# Side-chain changes in a nanobody against a DUF3572 protein

The target was a DUF3572 domain-containing protein from Hyphomicrobiales: MNSSEETAIAILGWLANEPELLGRFLALTGTDPSSLRHAAADPGFLAGVVDFLMGHEPTLLAFCAATGTRPEDVVRAHAVLSGPDNPGDF

The starting binder was a 123-residue nanobody (VHH): EVQLVESGGGVVQPGGSLRLSCAASGFIFRIGPAYWYRQAAGIERELIASIITEEVLDHVDSVKGRFTISRDNSENTMYLQMNSLRAEDTGLYYCTAILLLPSGGVVRYRLYWGQGTLVTVSS

Predicted complex (target, then binder):
């Protein structure tokens, strides 16, 4: 597992203990229960989790403070996990 | 050391039931999002059930209605109740979970894999 996937896994684990944020994530992404079965192994789902965090700076900073993760590591994880959708298209 | 350990596998006849356990051991705060996988001989490993919270969980169609994932946070243990077992359910069952670990005043979230428990459904 690469460091970008490890970062996304940490976000998911943290988010699972944040009921309001988890509910907001699921509502915003249209995620149904069947999509959760790919959470730990699905780069697309992991990219969505990271993207959710990056869309709200106070939430991003709360995650970073709680886990010791640097904001730039989250930005890097997003870029890497979203890469197949972008680098392959240009 | 921190580990996930599966138990509860065995040999059972078609139509039988088994309950698998996945226990986190070592110095942890708790078990977080968790998953059951299975792998039959010659087939790629497949995800069969996931639990993010007690209210946010799912099972793949092939086991839905027969298998139930659950978690007991007071015991740091996840379970898979398997009913109406079929020959095609034979395989190595392993769990994976994000464990919450203390780390110098913060919480670290790390993904762990168990070593697996064998389930054999034979007539």
């Amino acid at each position: 597992m690469n460091s970008s996937e490890e970062t996304a896994i940490a976000i998911l684990g943290w988010l699972a203990n944040e009921p309001e944020l988890l509910g907001r994530f699921l509502a915003l992404t249209g995620t149904d229960p069947s999509s959760l079965r790919h959470a730990a192994a699905d780069p697309g789902f992991l990219a969505g989790v990271v993207d959710f965090l990056m869309g709200h700076e106070p939430t991003l900073l709360a995650f970073c403070a709680a886990t010791g993760t640097r904001p730039e590591d989250v930005v890097r994880a997003h870029a890497v996990l979203s890469g197949p959708d972008n680098p392959g298209d240009f | 050391e921190v580990q996930l350990v599966e138990s509860g596998g065995g040999v059972v006849q078609p139509g039988g039931s088994l309950r698998l356990s996945c226990a986190a051991s070592g110095f942890i705060f708790r078990i977080g999002p968790a998953y059951w996988y299975r792998q039959a001989a010659g087939i790629e490993r497949e995800l069969i059930a996931s639990i993010i919270t007690e209210e946010v969980l799912d099972h793949v169609d092939s086991v839905k209605g027969r298998f139930t994932i659950s978690r007991d946070n007071s015991e740091n243990t996840m379970y898979l109740q398997m009913n109406s077992l079929r020959a095609e359910d034979t395989g190595l069952y392993y769990c994976t979970a994000i464990l919450l670990l203390p780390s110098g005043g913060v919480v670290r979230y790390r993904l762990y894999w168990g070593q697996g428990t064998l389930v054999t459904v034979s007539s």

All structures and outcomes here came from computational prediction, and none was measured experimentally. Residues are numbered sequentially along each chain, without an antibody numbering scheme.

The site combined a largely nonpolar helical surface with a loop. On the helical side, binder P33 in CDR1 and I98, Y109 and L111 in CDR3 covered target residues between I9 and A16, while binder V106 and V107 met target A66. Along the loop, binder I52 and V56 in CDR2 lay against target L36, framework L47 against target R37, and CDR1's Y35 against target A39 and A40. Each variant was made from, and compared with, the best design so far, called the working design.

## 1. Y35→F

The verdict on Y35→F was much poorer predicted binding. The tyrosine had rested against target A39 and A40, whereas the phenylalanine variant could not be placed reliably. Phenylalanine keeps the ring and lacks only the hydroxyl, which suggested that this group mattered, although the starting contacts did not show why.

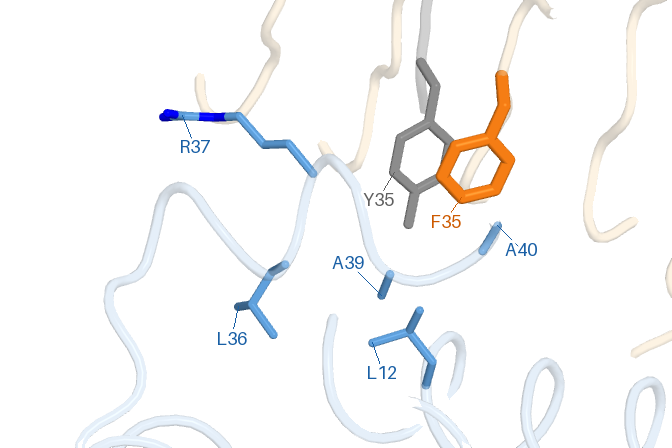
Y35→F near target L36, A39 and A40, with the old side chain gray, the new one orange and target residues blue. The close-ups each come from a single predicted structure, whose polar contacts are dashed; only those that persist from model to model count as bonds in the text.

## 2. Y109→F

Given Y109→F, the variant was expected to fall far short of the working design. Binder Y109 had lain across target A10, G13, W14 and T67, and without its hydroxyl no dependable complex emerged. Even this mostly nonpolar patch seemed to need more than an aromatic ring.

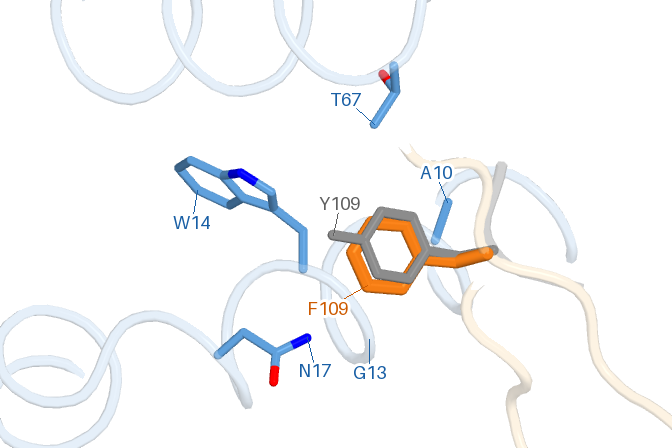
Y109→F overlaid on the earlier pose, near target A10, G13, W14 and T67.

## 3. V56→I and D58→I

In silico, V56→I with D58→I lowered affinity sharply. Binder V56 had touched target L36, and binder D58 the target's P33 and S34, but the variant's position was uncertain. Either added bulk or the lost charge could have been responsible; the pair did not separate them.

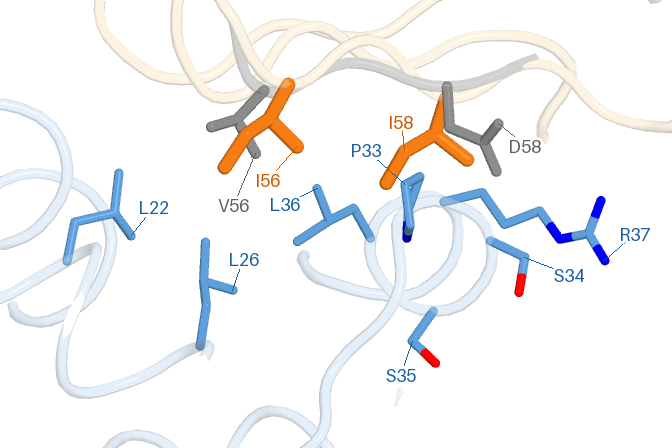
V56→I and D58→I overlaid on the earlier pose, near target P33, S34 and L36.

## 4. Y35→R

Compared with the working design, the binder carrying Y35→R showed a large loss of predicted affinity. The packing against target A39 and A40 gave way to an ill-defined complex. A flexible, charged side chain was probably a poor substitute for a flat ring beside two alanines.

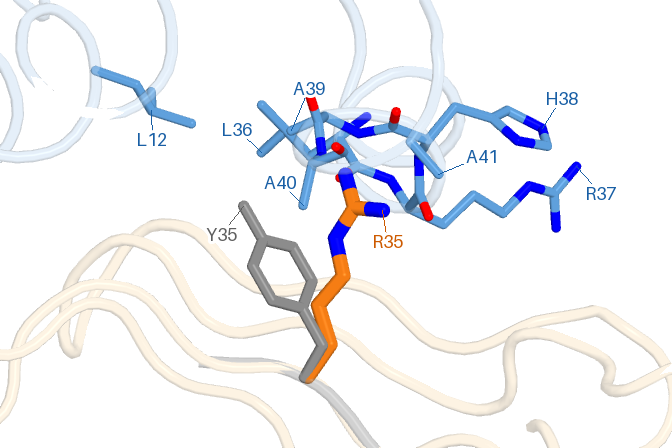
Y35→R overlaid on the earlier pose, near target R37, A39 and A40.

## 5. V56→I and Y109→L

Under V56→I and Y109→L, modelled binding was far worse. The mutations altered the residue touching target L36 and the one spanning target A10, G13, W14 and T67, leaving no trustworthy arrangement. Leucine has neither ring nor hydroxyl, a plausible cause, though V56→I may have contributed.

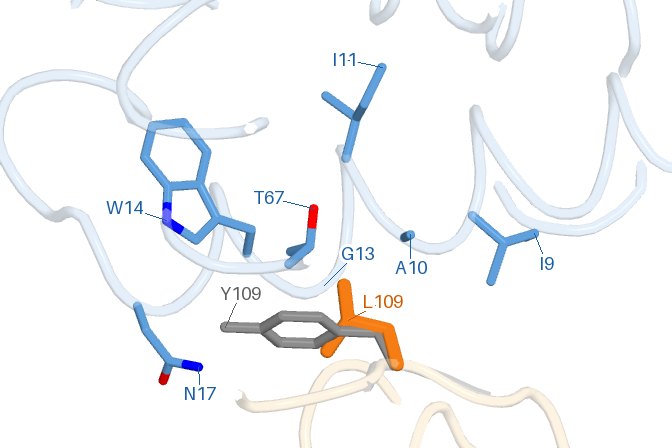
Y109→L overlaid on the earlier pose, near target A10, G13, W14 and T67.

## 6. Y109→N

Following Y109→N, the complex was predicted to be less stable. The ring that had covered target G13 and W14 was gone, and no new contacts could be assigned. The loss was smaller than with phenylalanine, perhaps because asparagine retained a polar group. The starting sequence remained the working design.

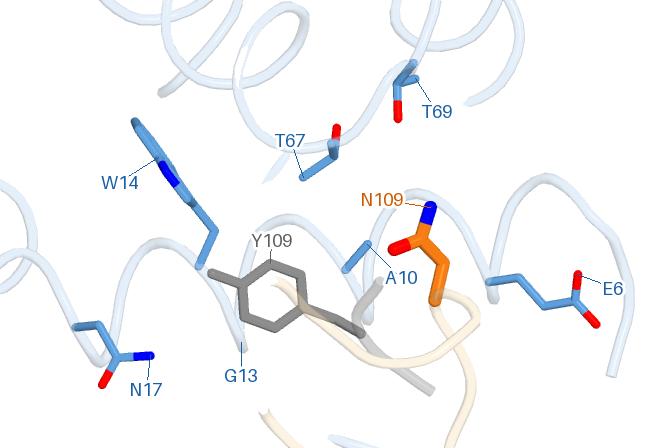
Y109→N overlaid on the earlier pose, near target G13, W14, N17 and T67.

## 7. I52→L and V107→P

The net result of I52→L with V107→P was improved predicted binding, and both were carried forward. Binder I52 had contacted target L36; leucine, which branches farther from the backbone, kept that contact and also reached target L22. Binder V107 had formed a backbone hydrogen bond with target A66, while proline, which has no amide hydrogen, only grazed A66 and T67.

Elsewhere, binder R30 gained contact with target N17, and binder V106 lost its packing against target A66. Broader hydrophobic contact or a stiffer CDR3 may have outweighed the losses, but neither mutation was tested alone.

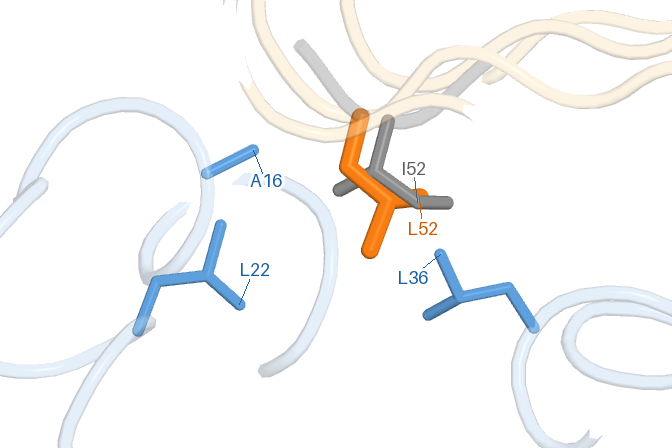
I52→L near target A16, L22 and L36.

## 8. S50→P

With S50→P, the variant was expected to bind far more weakly than the new working design. This CDR2 serine had only brushed target L36, yet its replacement left the binding orientation unresolved. So light a contact explained little; proline may instead have distorted the backbone supporting CDR2.

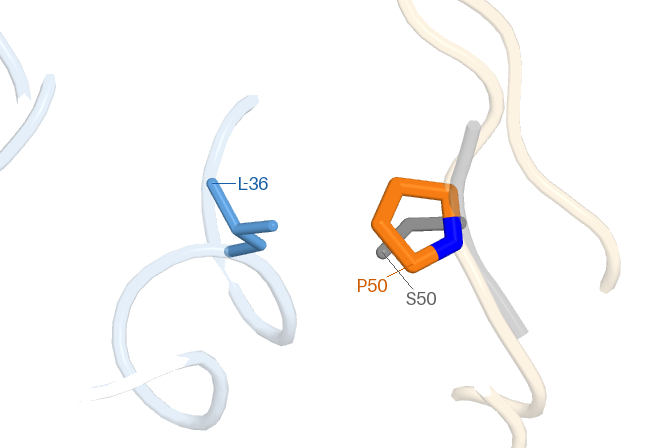
S50→P overlaid on the earlier pose, near target L36.

## 9. Y109→N

Computationally, Y109→N greatly reduced the affinity of the updated working design. The tyrosine had still covered target A10, G13 and W14, and the asparagine variant again lacked a reliable placement. A small polar side chain apparently could not stand in for tyrosine in either background.

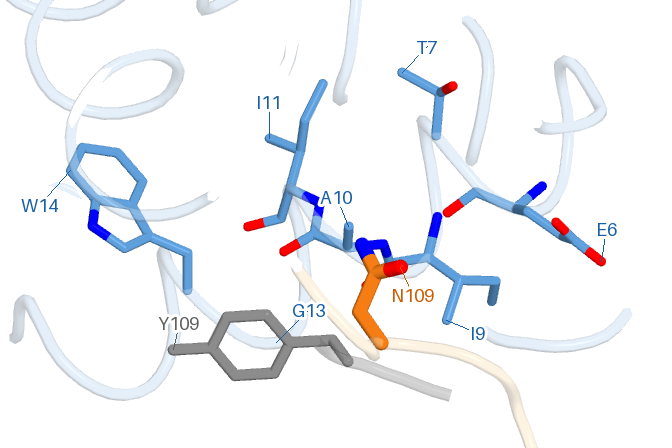
Y109→N overlaid on the earlier pose, near target A10, G13 and W14.

## 10. Y35→I and P107→H

Relative to the working design, the binder with Y35→I and P107→H showed a steep drop in computed affinity. Binder Y35 had sat against target A39 and A40, and P107 had skimmed target A66 and T67. Neither replacement could be located with confidence. Losing the tyrosine fitted the earlier results, although histidine's share was unknown.

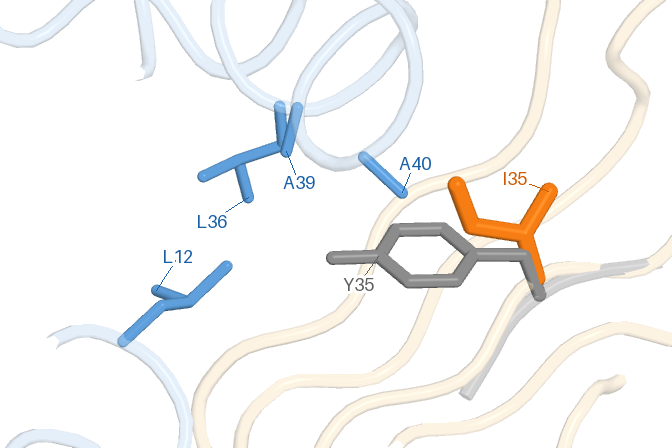
Y35→I overlaid on the earlier pose, near target L12, A39 and A40.

## 11. L57→I

Under L57→I, predicted binding was better, and the mutation joined the working design. This CDR2 leucine had made only glancing contact with target L36, and isoleucine made no consistent contact at all.

The larger changes lay elsewhere. Binder Y35 gained hydrogen bonds to the backbone of target H38 and A40, along with packing against H38. Meanwhile, binder R30 lost its packing against target N17, L52 its packing against target L36, and D58 a salt bridge with target R37. The benefit was probably indirect, with the target loop seated more favorably around Y35.

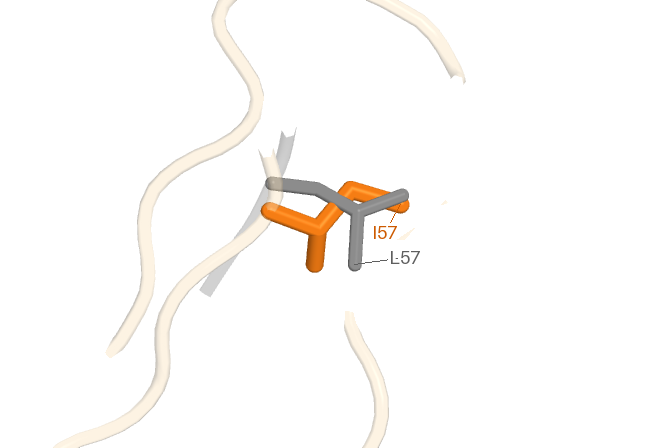
L57→I, with no target residue close enough to be drawn.

## 12. P33→I and S50→N

After P33→I and S50→N in the binder, the modelled complex was far less stable. The proline had fitted against target L12, G13 and A16, while the serine had scarcely reached target L36. The variant had no well-defined binding mode. Glycine and alanine allow close approach to a helix, which may have suited compact proline, but either mutation could have caused the loss.

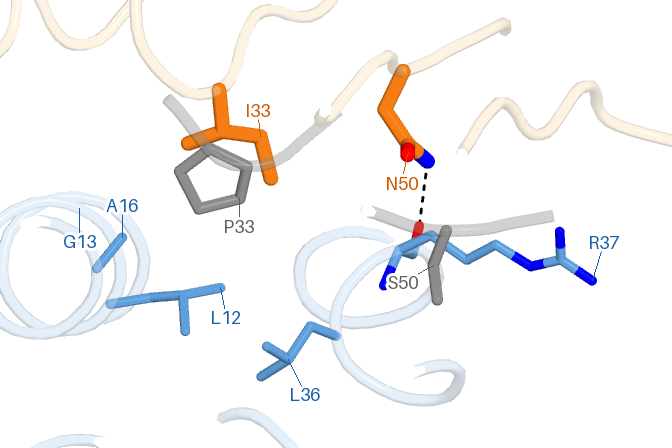
Binder P33→I and S50→N near target L12, G13, A16 and L36.

## 13. L100→D

The outcome of L100→D was stronger predicted binding, and it was kept. This CDR3 leucine had no persistent target contact, whereas aspartate lightly touched target N17. Binder P33 also lost its contact with target L12. These changes did not clearly explain the gain, though a polar residue may have suited the interface edge better than an unused hydrophobic one.

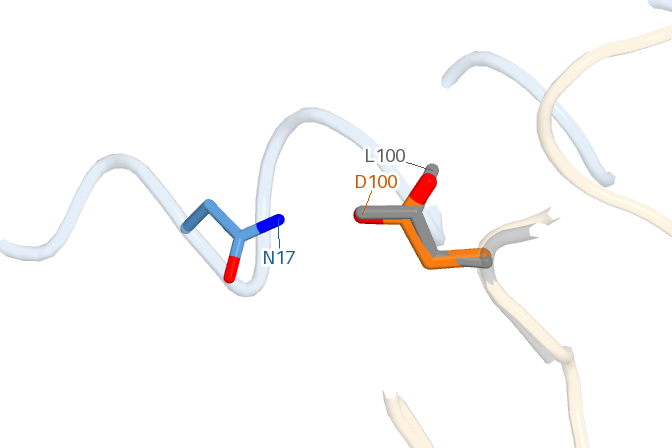
L100→D near target N17.

## 14. Y35→N and D58→R

Given Y35→N and D58→R, the variant was expected to trail the working design by a wide margin. Binder Y35 had hydrogen-bonded to the backbone of target H38 and A40, and D58 had rested against target L36. No credible arrangement replaced these contacts. Asparagine was perhaps too short to reach the loop, and the charge reversal at 58 may have added to the loss.

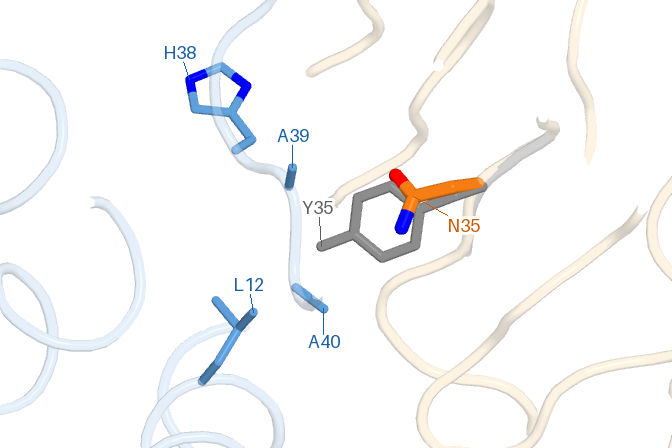
Y35→N overlaid on the earlier pose, near target H38, A39 and A40.

## 15. S50→R

In silico, S50→R cut affinity severely. The serine by now had no regular target contact, and the arginine variant found no reliable fit. Lost contacts could not account for this, so a long, charged side chain may have crowded the interface or been repelled by target R37.

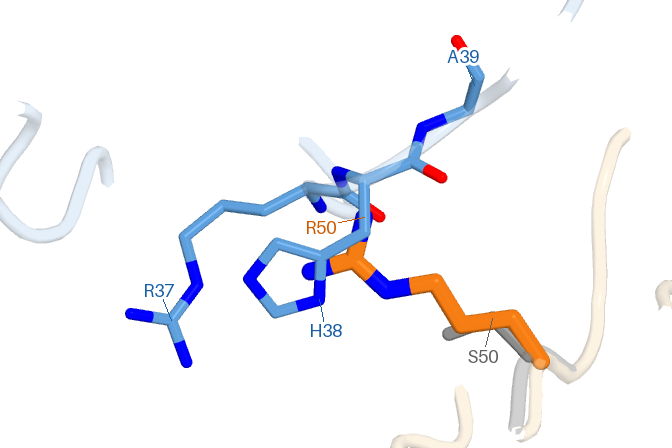
S50→R overlaid on the earlier pose, near target R37, H38 and A39.

## 16. Y35→E and L52→N

Against the working design, the binder bearing Y35→E and L52→N showed a major loss of predicted affinity. Binder Y35 had engaged target H38 through A40, and L52 had contacted target L22 and H38; the variant's contacts were indeterminate. Both replacements are costly to remove from water, a possible explanation, but their effects were not separated.

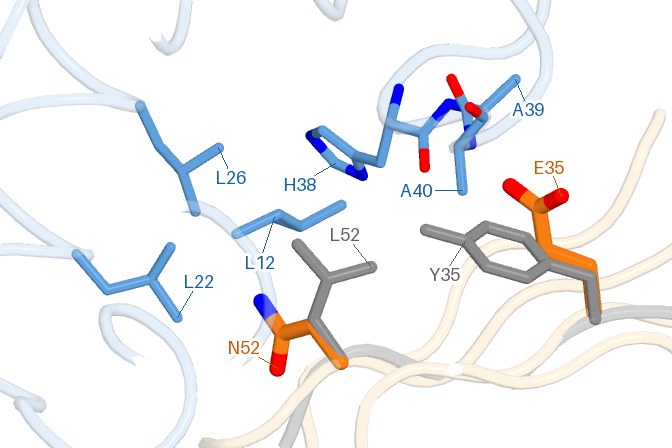
Y35→E and L52→N overlaid on the earlier pose, near target L22, H38, A39 and A40.

## 17. Y35→L

With Y35→L, computed binding was much worse. Tyrosine had provided both packing and hydrogen bonds along target H38 to A40, and the leucine variant could not be positioned convincingly. As with phenylalanine, hydrophobicity alone appeared insufficient.

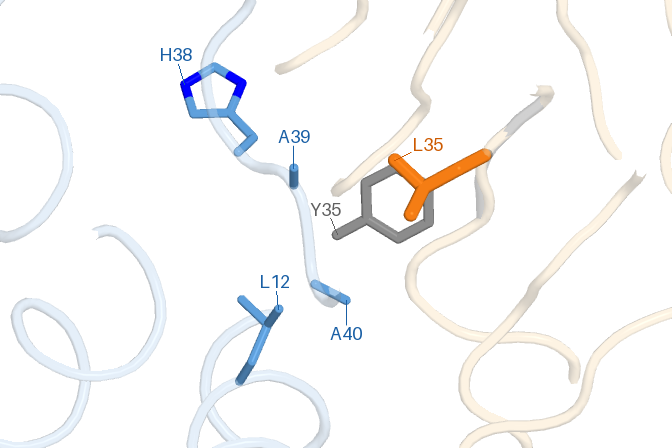
Y35→L overlaid on the earlier pose, near target H38, A39 and A40.

## 18. D100→R

Following D100→R, the predicted complex was less stable, so aspartate stayed. Both side chains made only marginal contact with target N17, leaving the difference unexplained by contacts. The position may have preferred a short or negatively charged residue.

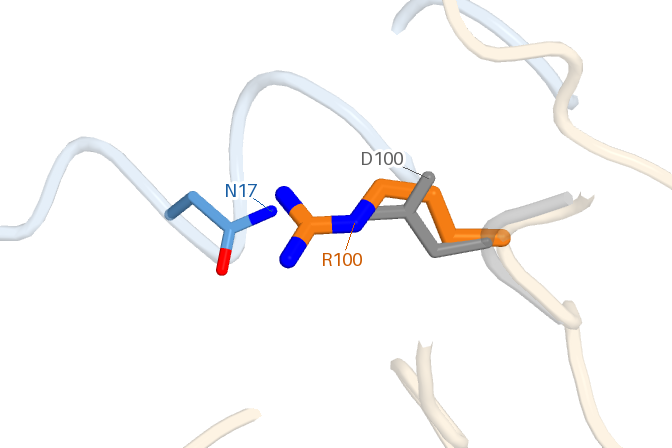
D100→R near target N17.

## What the predictions favor

The best design carried I52→L, L57→I, L100→D and V107→P. It was predicted to bind far better than the start, and its interface was modelled with confidence.

Its sequence was: EVQLVESGGGVVQPGGSLRLSCAASGFIFRIGPAYWYRQAAGIERELIASILTEEVIDHVDSVKGRFTISRDNSENTMYLQMNSLRAEDTGLYYCTAILDLPSGGVPRYRLYWGQGTLVTVSS

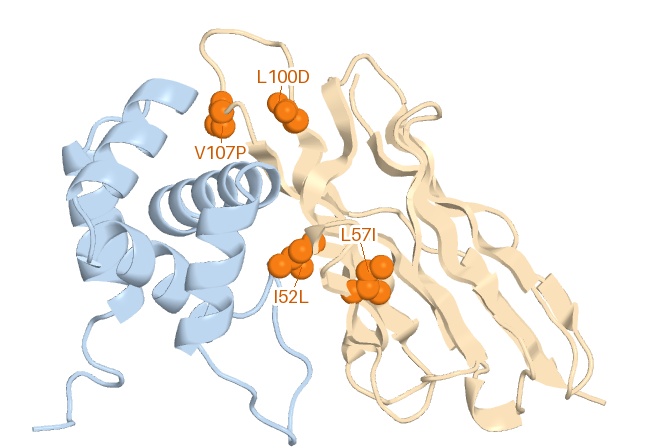
The whole final complex, with the target pale blue, the binder pale orange and side chains that differ from the start as orange spheres.

The predictions favor two binder tyrosines as anchors. In the final model, Y35 lay along target H38 to A40 and hydrogen-bonded to the loop backbone, while Y109 covered target A10, G13, W14 and T67 and hydrogen-bonded to N17. Every variant replacing either fared worse, suggesting that both need a ring and a hydroxyl.

Around them, the favored binder keeps nonpolar contacts: compact P33 against target G13 and A16, I98 and L111 around target I9, L52 against target L22, V56 against target L26, and framework L47 and V60 beside D58 on target L36. Positions 47, 60, 98 and 111 were never varied, so their preferences remain untested. The predictions also favor L52 and P107 as a pair, isoleucine at 57 and aspartate at 100, even though the last three hardly meet the target. They disfavor losing either tyrosine, replacing the small S50 with proline or arginine, and placing arginine at 100.